# Mutating a minibinder against a DUF2508 domain-containing protein

The target is a DUF2508 domain-containing protein from Clostridiaceae.

Target sequence: MNKNRILNILFENVKYTNEQREILDELERAKLEWKIASEYFEQVNEPELIDYAIYKEETAKAKFMHYLSKAKEKDIEIDYKYCLNRFSS

Starting binder: HWSRSELRRLLNYLISTARDAAASGETRRARKAIQLIRRIAEELAEVDPDDPLIDEALRAADDVEASL

Predicted structure:
């Protein structure tokens, strides 16, 4: 793990309330779930699994959008280019 | 296996997906959606070969691919 990621984690803990940190944790988790679902869609080839892949990806995206909206409501400063690109780390 | 109505729903979703992915610069996703459009259009042609969505979907896939 590089030094910049560790510093960002420590900075986030100091800067944010417990509620804001929980929202950020769920947002990062949902972002990862959305990325994984998108990668599954990119691998599917069977017609029977296409509908499932679509459902799985849309569900993950909706969960991500939910927590993004919550972060906005709680005045968490968001790098939207980073967050909206589900493939960014 | 799949009904005409289910195949049409999948095609329309995939066309929208291909267009959105291309507009967003998600080239791998756009190419995958194009691949699936062609696959599902083939399935629709086996169920209802006269459905105008078949040619419409194939033209949409070609147009998106040309834009990449």
């Amino acid at each position: 793990m590089n030094k910049n990621r560790i510093l960002n984690i420590l900075f986030e803990n100091v800067k944010y309330t417990n509620e804001q940190r929980e929202i950020l944790d769920e947002l990062e988790r949902a972002k990862l779930e959305w990325k994984i679902a998108s990668e599954y869609f990119e691998q599917v080839n069977e017609p029977e699994l296409i509908d499932y892949a679509i459902y799985k990806e849309e569900t993950a995206k909706a969960k991500f959008m939910h927590y993004l909206s919550k972060a906005k409501e709680k005045d968490i400063e968001i790098d939207y280019k980073y967050c909206l690109n589900r493939f960014s780390s | 296996h799949w009904s005409r109505s289910e195949l049409r729903r999948l095609l329309n979703y995939l066309i929208s997906t291909a267009r959105d992915a291309a507009a967003s610069g998600e080239t791998r996703r756009a190419r995958k959606a194009i691949q699936l459009i062609r696959r599902i259009a083939e399935e629709l042609a086996e169920v209802d070969p006269d459905d105008p969505l078949i040619d419409e979907a194939l033209r949409a896939a070609d147009d998106v691919e040309a834009s990449l």

Every structure and binding effect here comes from computation, not experiment.

## Trial 1: arginine 9 to lysine, lysine 32 to alanine

With these mutations, the binder is predicted to grip the target far more loosely than the parent sequence, the best design so far. Binder Arg9 forms a salt bridge with target Asp51, while Lys32 hydrogen-bonds to the target's Asn45 and Val44 backbone. Alanine cannot make those side-chain bonds, but the variant has no reliable pose to check. The starting design remains the parent.

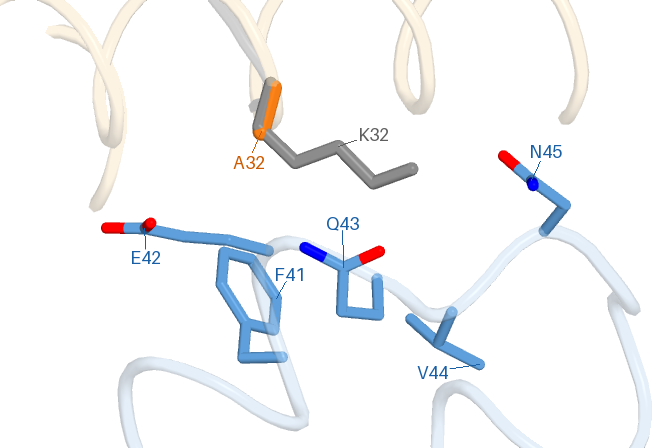
Lysine 32 to alanine, overlaid on the parent pose near target Glu42, Val44 and Asn45, with the old side chain gray, the new one orange and target residues blue. Dashes in these pictures mark polar contacts in a single prediction; only those that persist from model to model count as bonds in the text.

## Trial 2: leucine 36 to isoleucine, glutamate 43 to isoleucine

The predicted outcome is a large loss, so the parent stays. Binder Leu36 rests against target Phe41 and Ile50, whereas Glu43 only grazes Pro47. Isoleucine branches closer to the backbone and may fit that greasy patch poorly, though the variant's placement is uncertain.

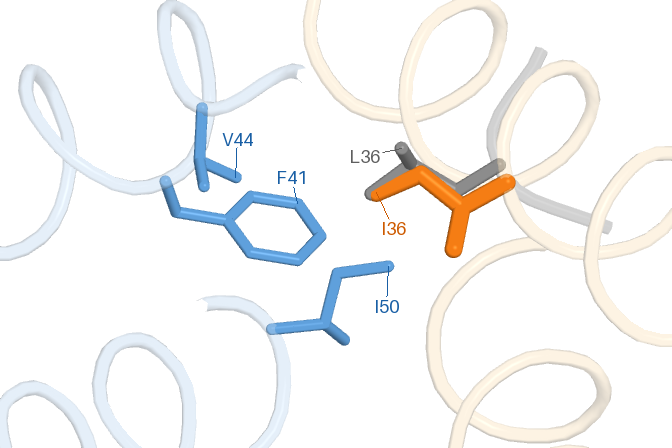
Leucine 36 to isoleucine beside target Phe41, Val44 and Ile50.

## Trial 3: threonine 17 to tyrosine, glutamate 26 to leucine

Modelled binding moves sharply downward, and both mutations are dropped. Binder Thr17 touches target Phe41, and Glu26 pairs with Arg86. Leucine gives up that charge pair and tyrosine may crowd the site, but no dependable pose confirms either explanation.

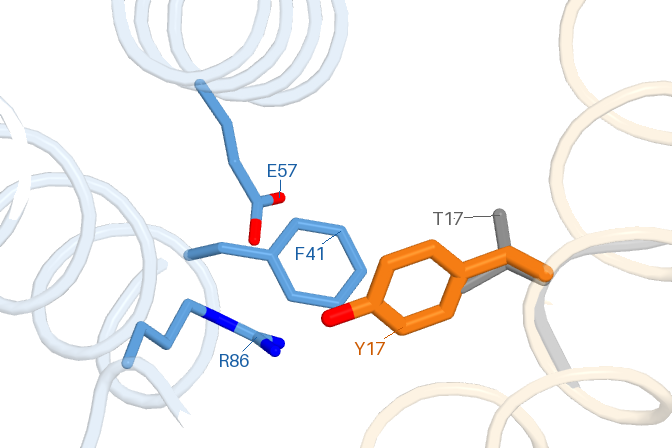
Threonine 17 to tyrosine, overlaid on the parent pose near target Phe41, Glu57 and Arg86.

## Trial 4: arginine 29 to isoleucine, leucine 36 to valine

This pair leaves the binder much less sticky in the prediction and is discarded. Binder Arg29 lies against target Phe41 and forms a salt bridge with Glu57, despite the nearby positive Arg86. The variant cannot be placed reliably, but I suspect two shorter side chains leave Phe41 poorly covered.

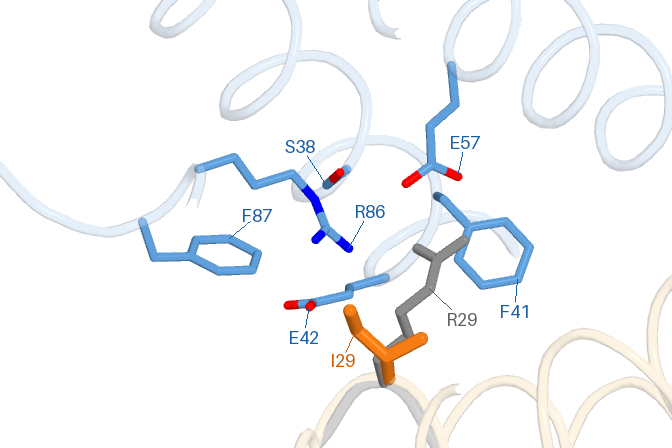
Arginine 29 to isoleucine, overlaid on the parent pose near target Phe41, Glu57 and Arg86.

## Trial 5: tryptophan 2 to arginine, arginine 29 to isoleucine

I read the prediction as a loss for binding, so the parent is unchanged. Binder Trp2 lies across target Pro47, Glu48 and Asp51. Arginine might seem suited to those acids, but it sacrifices the ring, and Ile29 again removes the bridge to target Glu57. Without a trustworthy pose, the cause stays open.

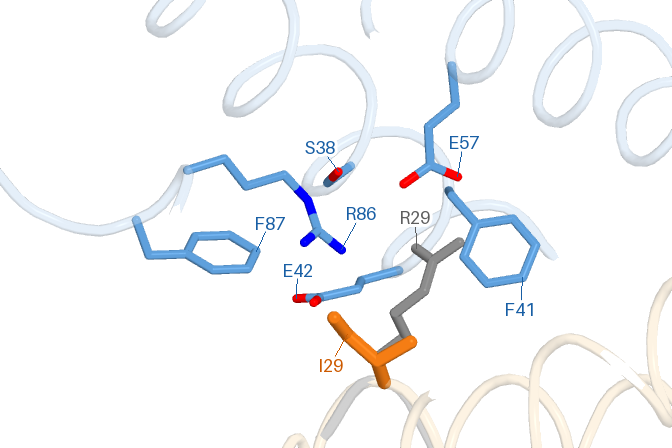
Arginine 29 to isoleucine, overlaid on the parent pose beside target Phe41, Glu42 and Glu57.

## Trial 6: tryptophan 2 to isoleucine, leucine 36 to glutamine

Once these mutations are made, the expected grip is looser than the parent's, and neither is kept. Binder Ile2 only brushes target Pro47 and Glu48. Gln36 still meets Ile50 but loses Phe41, and the hydrogen bond from binder Tyr13 to target Glu58 also goes. Thinner hydrophobic coverage is a plausible cause.

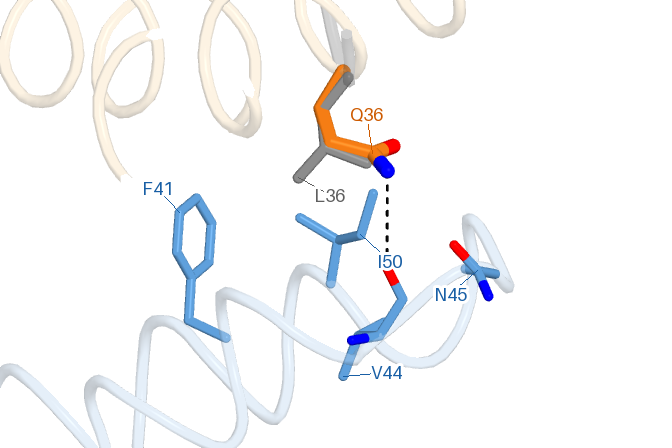
Leucine 36 to glutamine near target Phe41 and Ile50.

## Trial 7: tyrosine 13 to phenylalanine, arginine 39 to glutamate

Against the parent, the computed result is a loss, and the pair is set aside. Binder Tyr13 contacts target Ile54 and hydrogen-bonds to Glu58, while Arg39 touches Pro47. Phenylalanine lacks the hydroxyl, and glutamate adds negative charge near an acidic surface. Either could matter, but the variant's pose is doubtful.

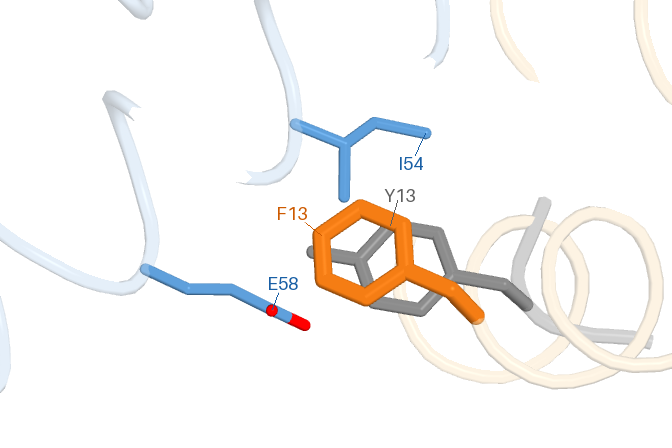
Tyrosine 13 to phenylalanine beside target Ile54 and Glu58.

## Trial 8: leucine 10 to methionine, arginine 29 to phenylalanine

Per the model, binding moves strongly upward, and this variant becomes the parent sequence. In the binder's first helix, Leu10 touched only target Asp51, while flexible Met10 also reaches Ile50 and Ile54. In the second helix, Phe29 nestles among target Ser38, Phe41, Glu42, Glu57, Arg86 and Phe87, and its backbone hydrogen-bonds to Glu42.

The salt bridge to Glu57 is gone, but so is the like charge beside Arg86, and binder Tyr13 switches its hydrogen bond from Glu58 to Glu57. Broader packing probably outweighs the lost bridge, though the two mutations share the credit.

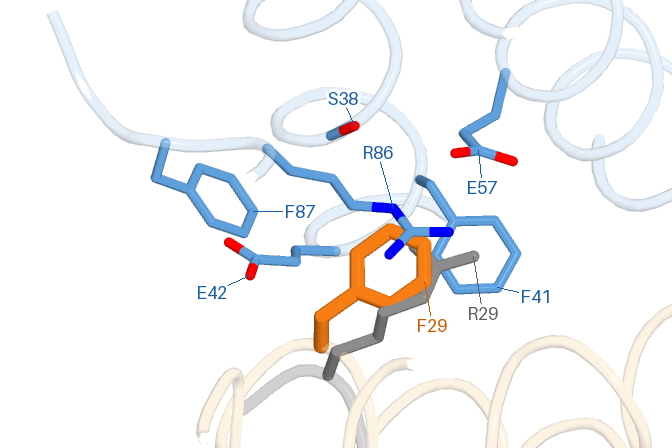
Arginine 29 to phenylalanine among target Ser38, Phe41, Glu42, Glu57, Arg86 and Phe87.

## Trial 9: arginine 9 to lysine, glutamate 26 to serine

These mutations make the binder far less sticky than the new parent in the model, and are not retained. From its loop, binder Glu26 contacts target Asn85, Arg86 and Phe87, bonding to both the backbone and charged side chain of Arg86. Serine is short and neutral, and Lys9 may not replace arginine's bridge to target Asp51. No convincing pose emerges to test this.

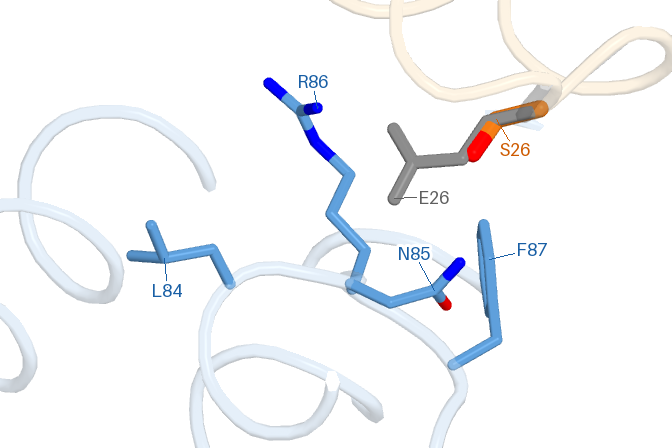
Glutamate 26 to serine, overlaid on the parent pose near target Asn85, Arg86 and Phe87.

## Trial 10: arginine 28 to lysine, isoleucine 40 to leucine

As I see it, this is a large predicted loss, and the parent stands. Binder Arg28 leans on target Glu42, and Ile40 hardly reaches Ile50. Both swaps are conservative, and the variant's pose is unreliable, so the contacts do not explain the drop.

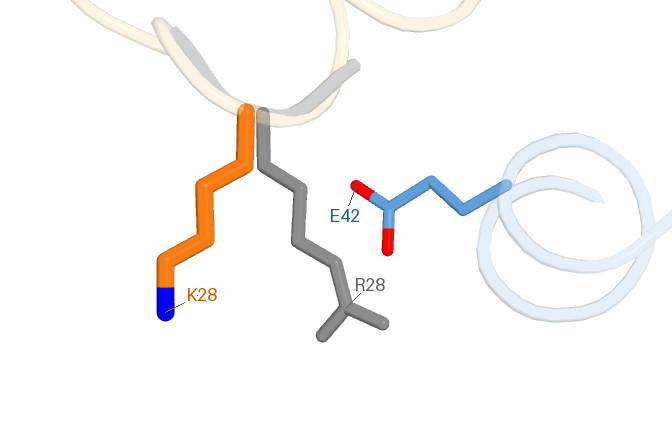
Arginine 28 to lysine, overlaid on the parent pose beside target Glu42.

## Trial 11: tryptophan 2 to tyrosine, leucine 36 to tryptophan

With both in place, the binder is predicted to grip more tightly, and this variant becomes the parent. Binder Trp36 keeps leucine's contacts with target Phe41 and Ile50 and adds Val44, Asn45 and Pro47, so the larger ring seems to cover the patch better.

Where Trp2 touched target Pro47 and Asp51, Tyr2 rests on Ile50 and Asp51 and hydrogen-bonds to the backbone at Pro47, Glu48 and Asp51. The computed gain comes even though binder Glu6 now sits near the like-charged Asp51.

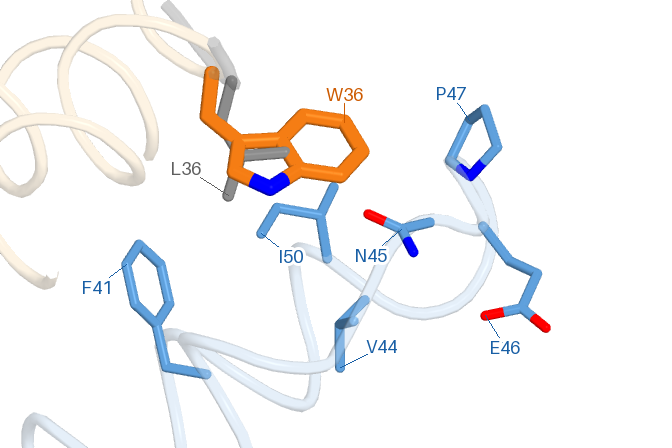
Leucine 36 to tryptophan beside target Phe41, Val44, Asn45, Pro47 and Ile50.

## Trial 12: arginine 9 to lysine, phenylalanine 29 to leucine

The modelled outcome is a large loss, so both are dropped. Binder Lys9 loses the bridge to target Asp51 and merely skims Glu58. Leu29 keeps target Phe41, Glu42 and Phe87 but no longer reaches Ser38, Glu57 or Arg86. Preserving charge or hydrophobicity apparently does not suffice when the shape changes.

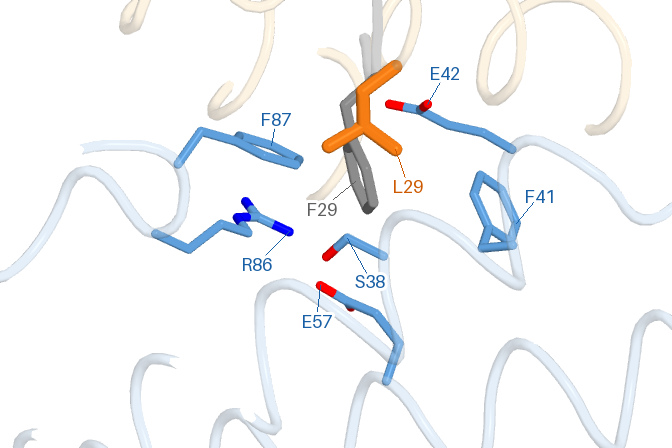
Phenylalanine 29 to leucine among target Ser38, Phe41, Glu42, Glu57, Arg86 and Phe87.

## Trial 13: tyrosine 13 to phenylalanine, lysine 32 to threonine

Computed binding moves downward, leaving the parent in place. Binder Phe13 still lies against target Ile54 and Glu58 but cannot hydrogen-bond to Glu57. Thr32 touches only Phe41, giving up lysine's bonds to the target's Asn45 side chain and Glu42 and Val44 backbone. A new bridge from binder Arg9 to target Glu58 apparently does not compensate.

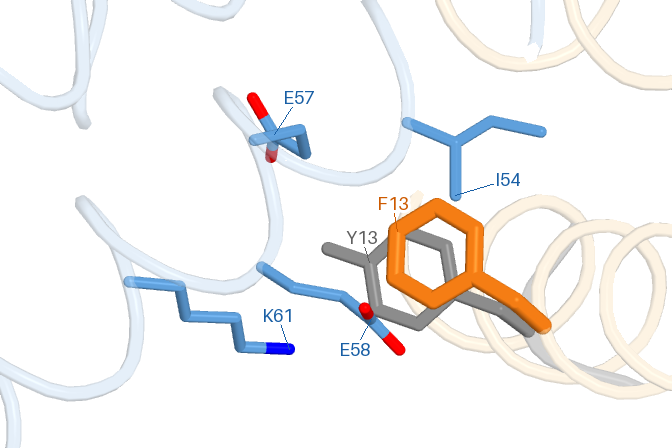
Tyrosine 13 to phenylalanine near target Ile54, Glu57 and Glu58.

## Trial 14: leucine 14 to lysine, serine 24 to lysine

The two lysines render the binder much less sticky in the calculation, and neither is kept. Binder Leu14 contacts target Phe41 and Ile54, while the Ser24 backbone hydrogen-bonds to Asn85. Putting a charge against those hydrophobic residues is my main suspect, although the variant has no credible pose.

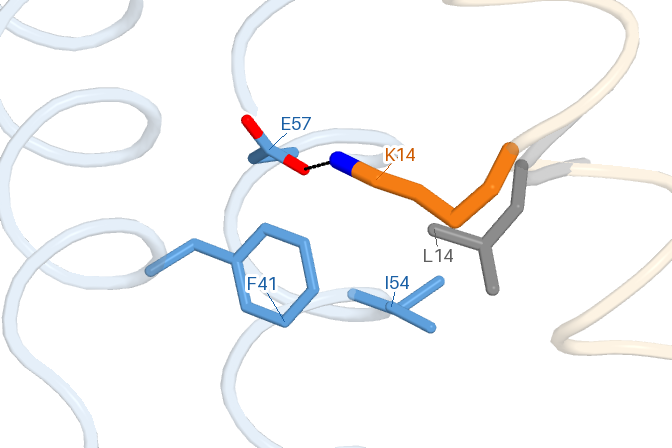
Leucine 14 to lysine near target Phe41, Ile54 and Glu57.

## Trial 15: tyrosine 2 to tryptophan, arginine 39 to phenylalanine

I would call this a predicted non-event for binding, and the parent stays. Binder Trp2 touches target Pro47 and Ile50 without tyrosine's hydrogen bonds, while Phe39 settles onto Pro47, which arginine only grazed. Either both mutations matter little or they offset each other.

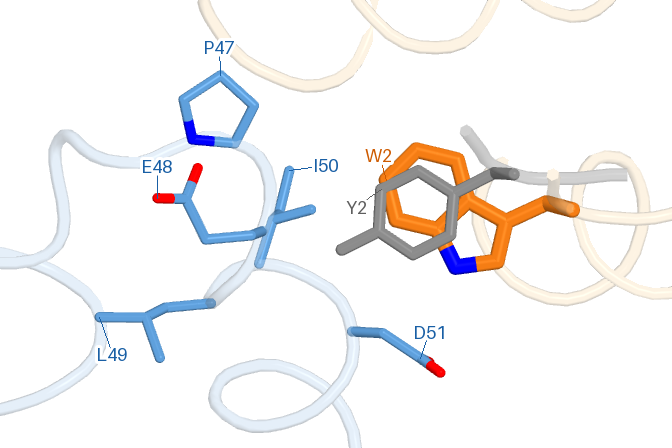
Tyrosine 2 to tryptophan near target Pro47, Glu48, Ile50 and Asp51.

## Trial 16: glutamate 26 to histidine, phenylalanine 29 to leucine

After these mutations, the modelled grip is looser than the parent's, so they are discarded. Binder His26 retains only target Phe87, and Leu29 again covers less than phenylalanine. Binder Thr17 also loses a hydrogen bond to target Arg86, and Asp20 loses a bridge to Lys61. The weakened network around Arg86 may account for the decline.

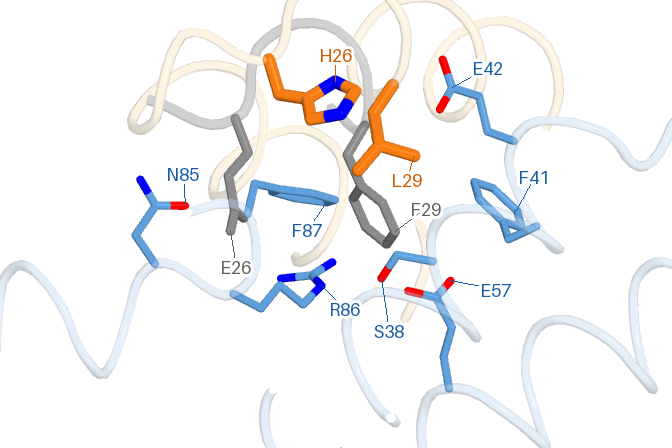
Phenylalanine 29 to leucine and glutamate 26 to histidine near target Phe41, Asn85, Arg86 and Phe87.

## Trial 17: lysine 32 to valine, tryptophan 36 to methionine

The predicted result is a large loss, and the parent is retained. Binder Lys32 and Trp36 both engage target Phe41 and the loop at Val44 and Asn45. Valine offers no side-chain hydrogen bonds and methionine less surface, which may loosen that region, though the pose is too uncertain to tell.

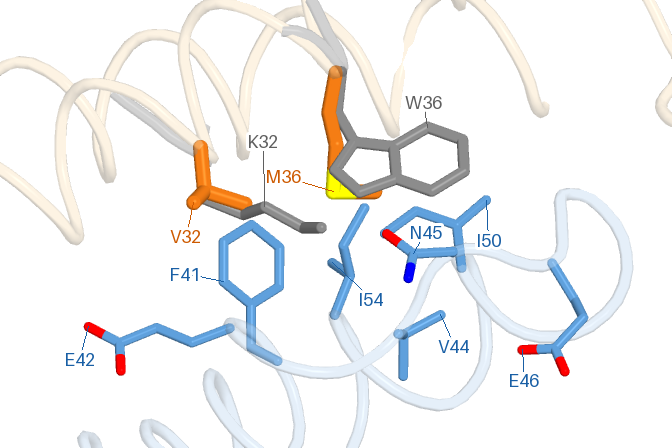
Tryptophan 36 to methionine and lysine 32 to valine, overlaid on the parent pose near target Phe41, Val44, Asn45 and Ile50.

## The final design and what the predictions favor

The best design comes from trial 11 and carries Tyr2, Met10, Phe29 and Trp36. Its interface is confidently modelled, and its predicted binding is far better than the starting design's.

Final binder: HYSRSELRRMLNYLISTARDAAASGETRFARKAIQWIRRIAEELAEVDPDDPLIDEALRAADDVEASL

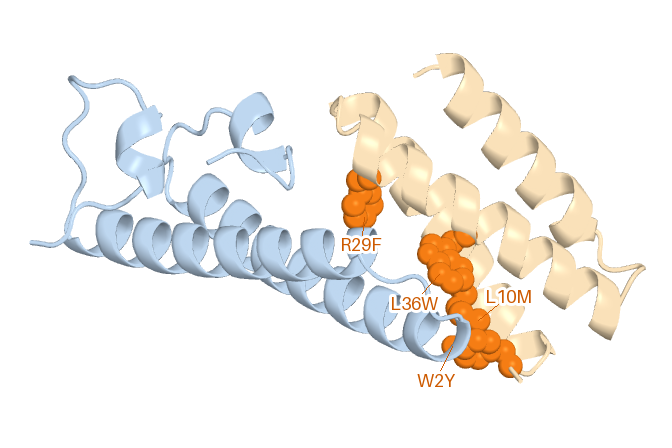
The final complex, with the target pale blue, the binder pale orange and side chains that differ from the start as orange spheres.

Because mutations always come in pairs, preferences at single positions are inferences. The predictions favor broad hydrophobic coverage of target Phe41, Ile50 and Ile54. That means phenylalanine at binder position 29, reaching toward target Phe87, and tryptophan at 36, reaching toward Pro47. Met10 and Leu14 supply nonpolar support, and position 2 suits an aromatic ring.

Around that core, the predictions favor keeping the binder's polar anchors: Arg9 for target Asp51, the Tyr13 hydroxyl for Glu57, Glu26 for Arg86, and Lys32 for Asn45 and the neighboring backbone. They disfavor aliphatic side chains at binder position 29, smaller ones at 32 or 36, and lysine at 14. Be wary even of arginine to lysine, since every variant carrying it at position 9 or 28 is predicted to bind far worse.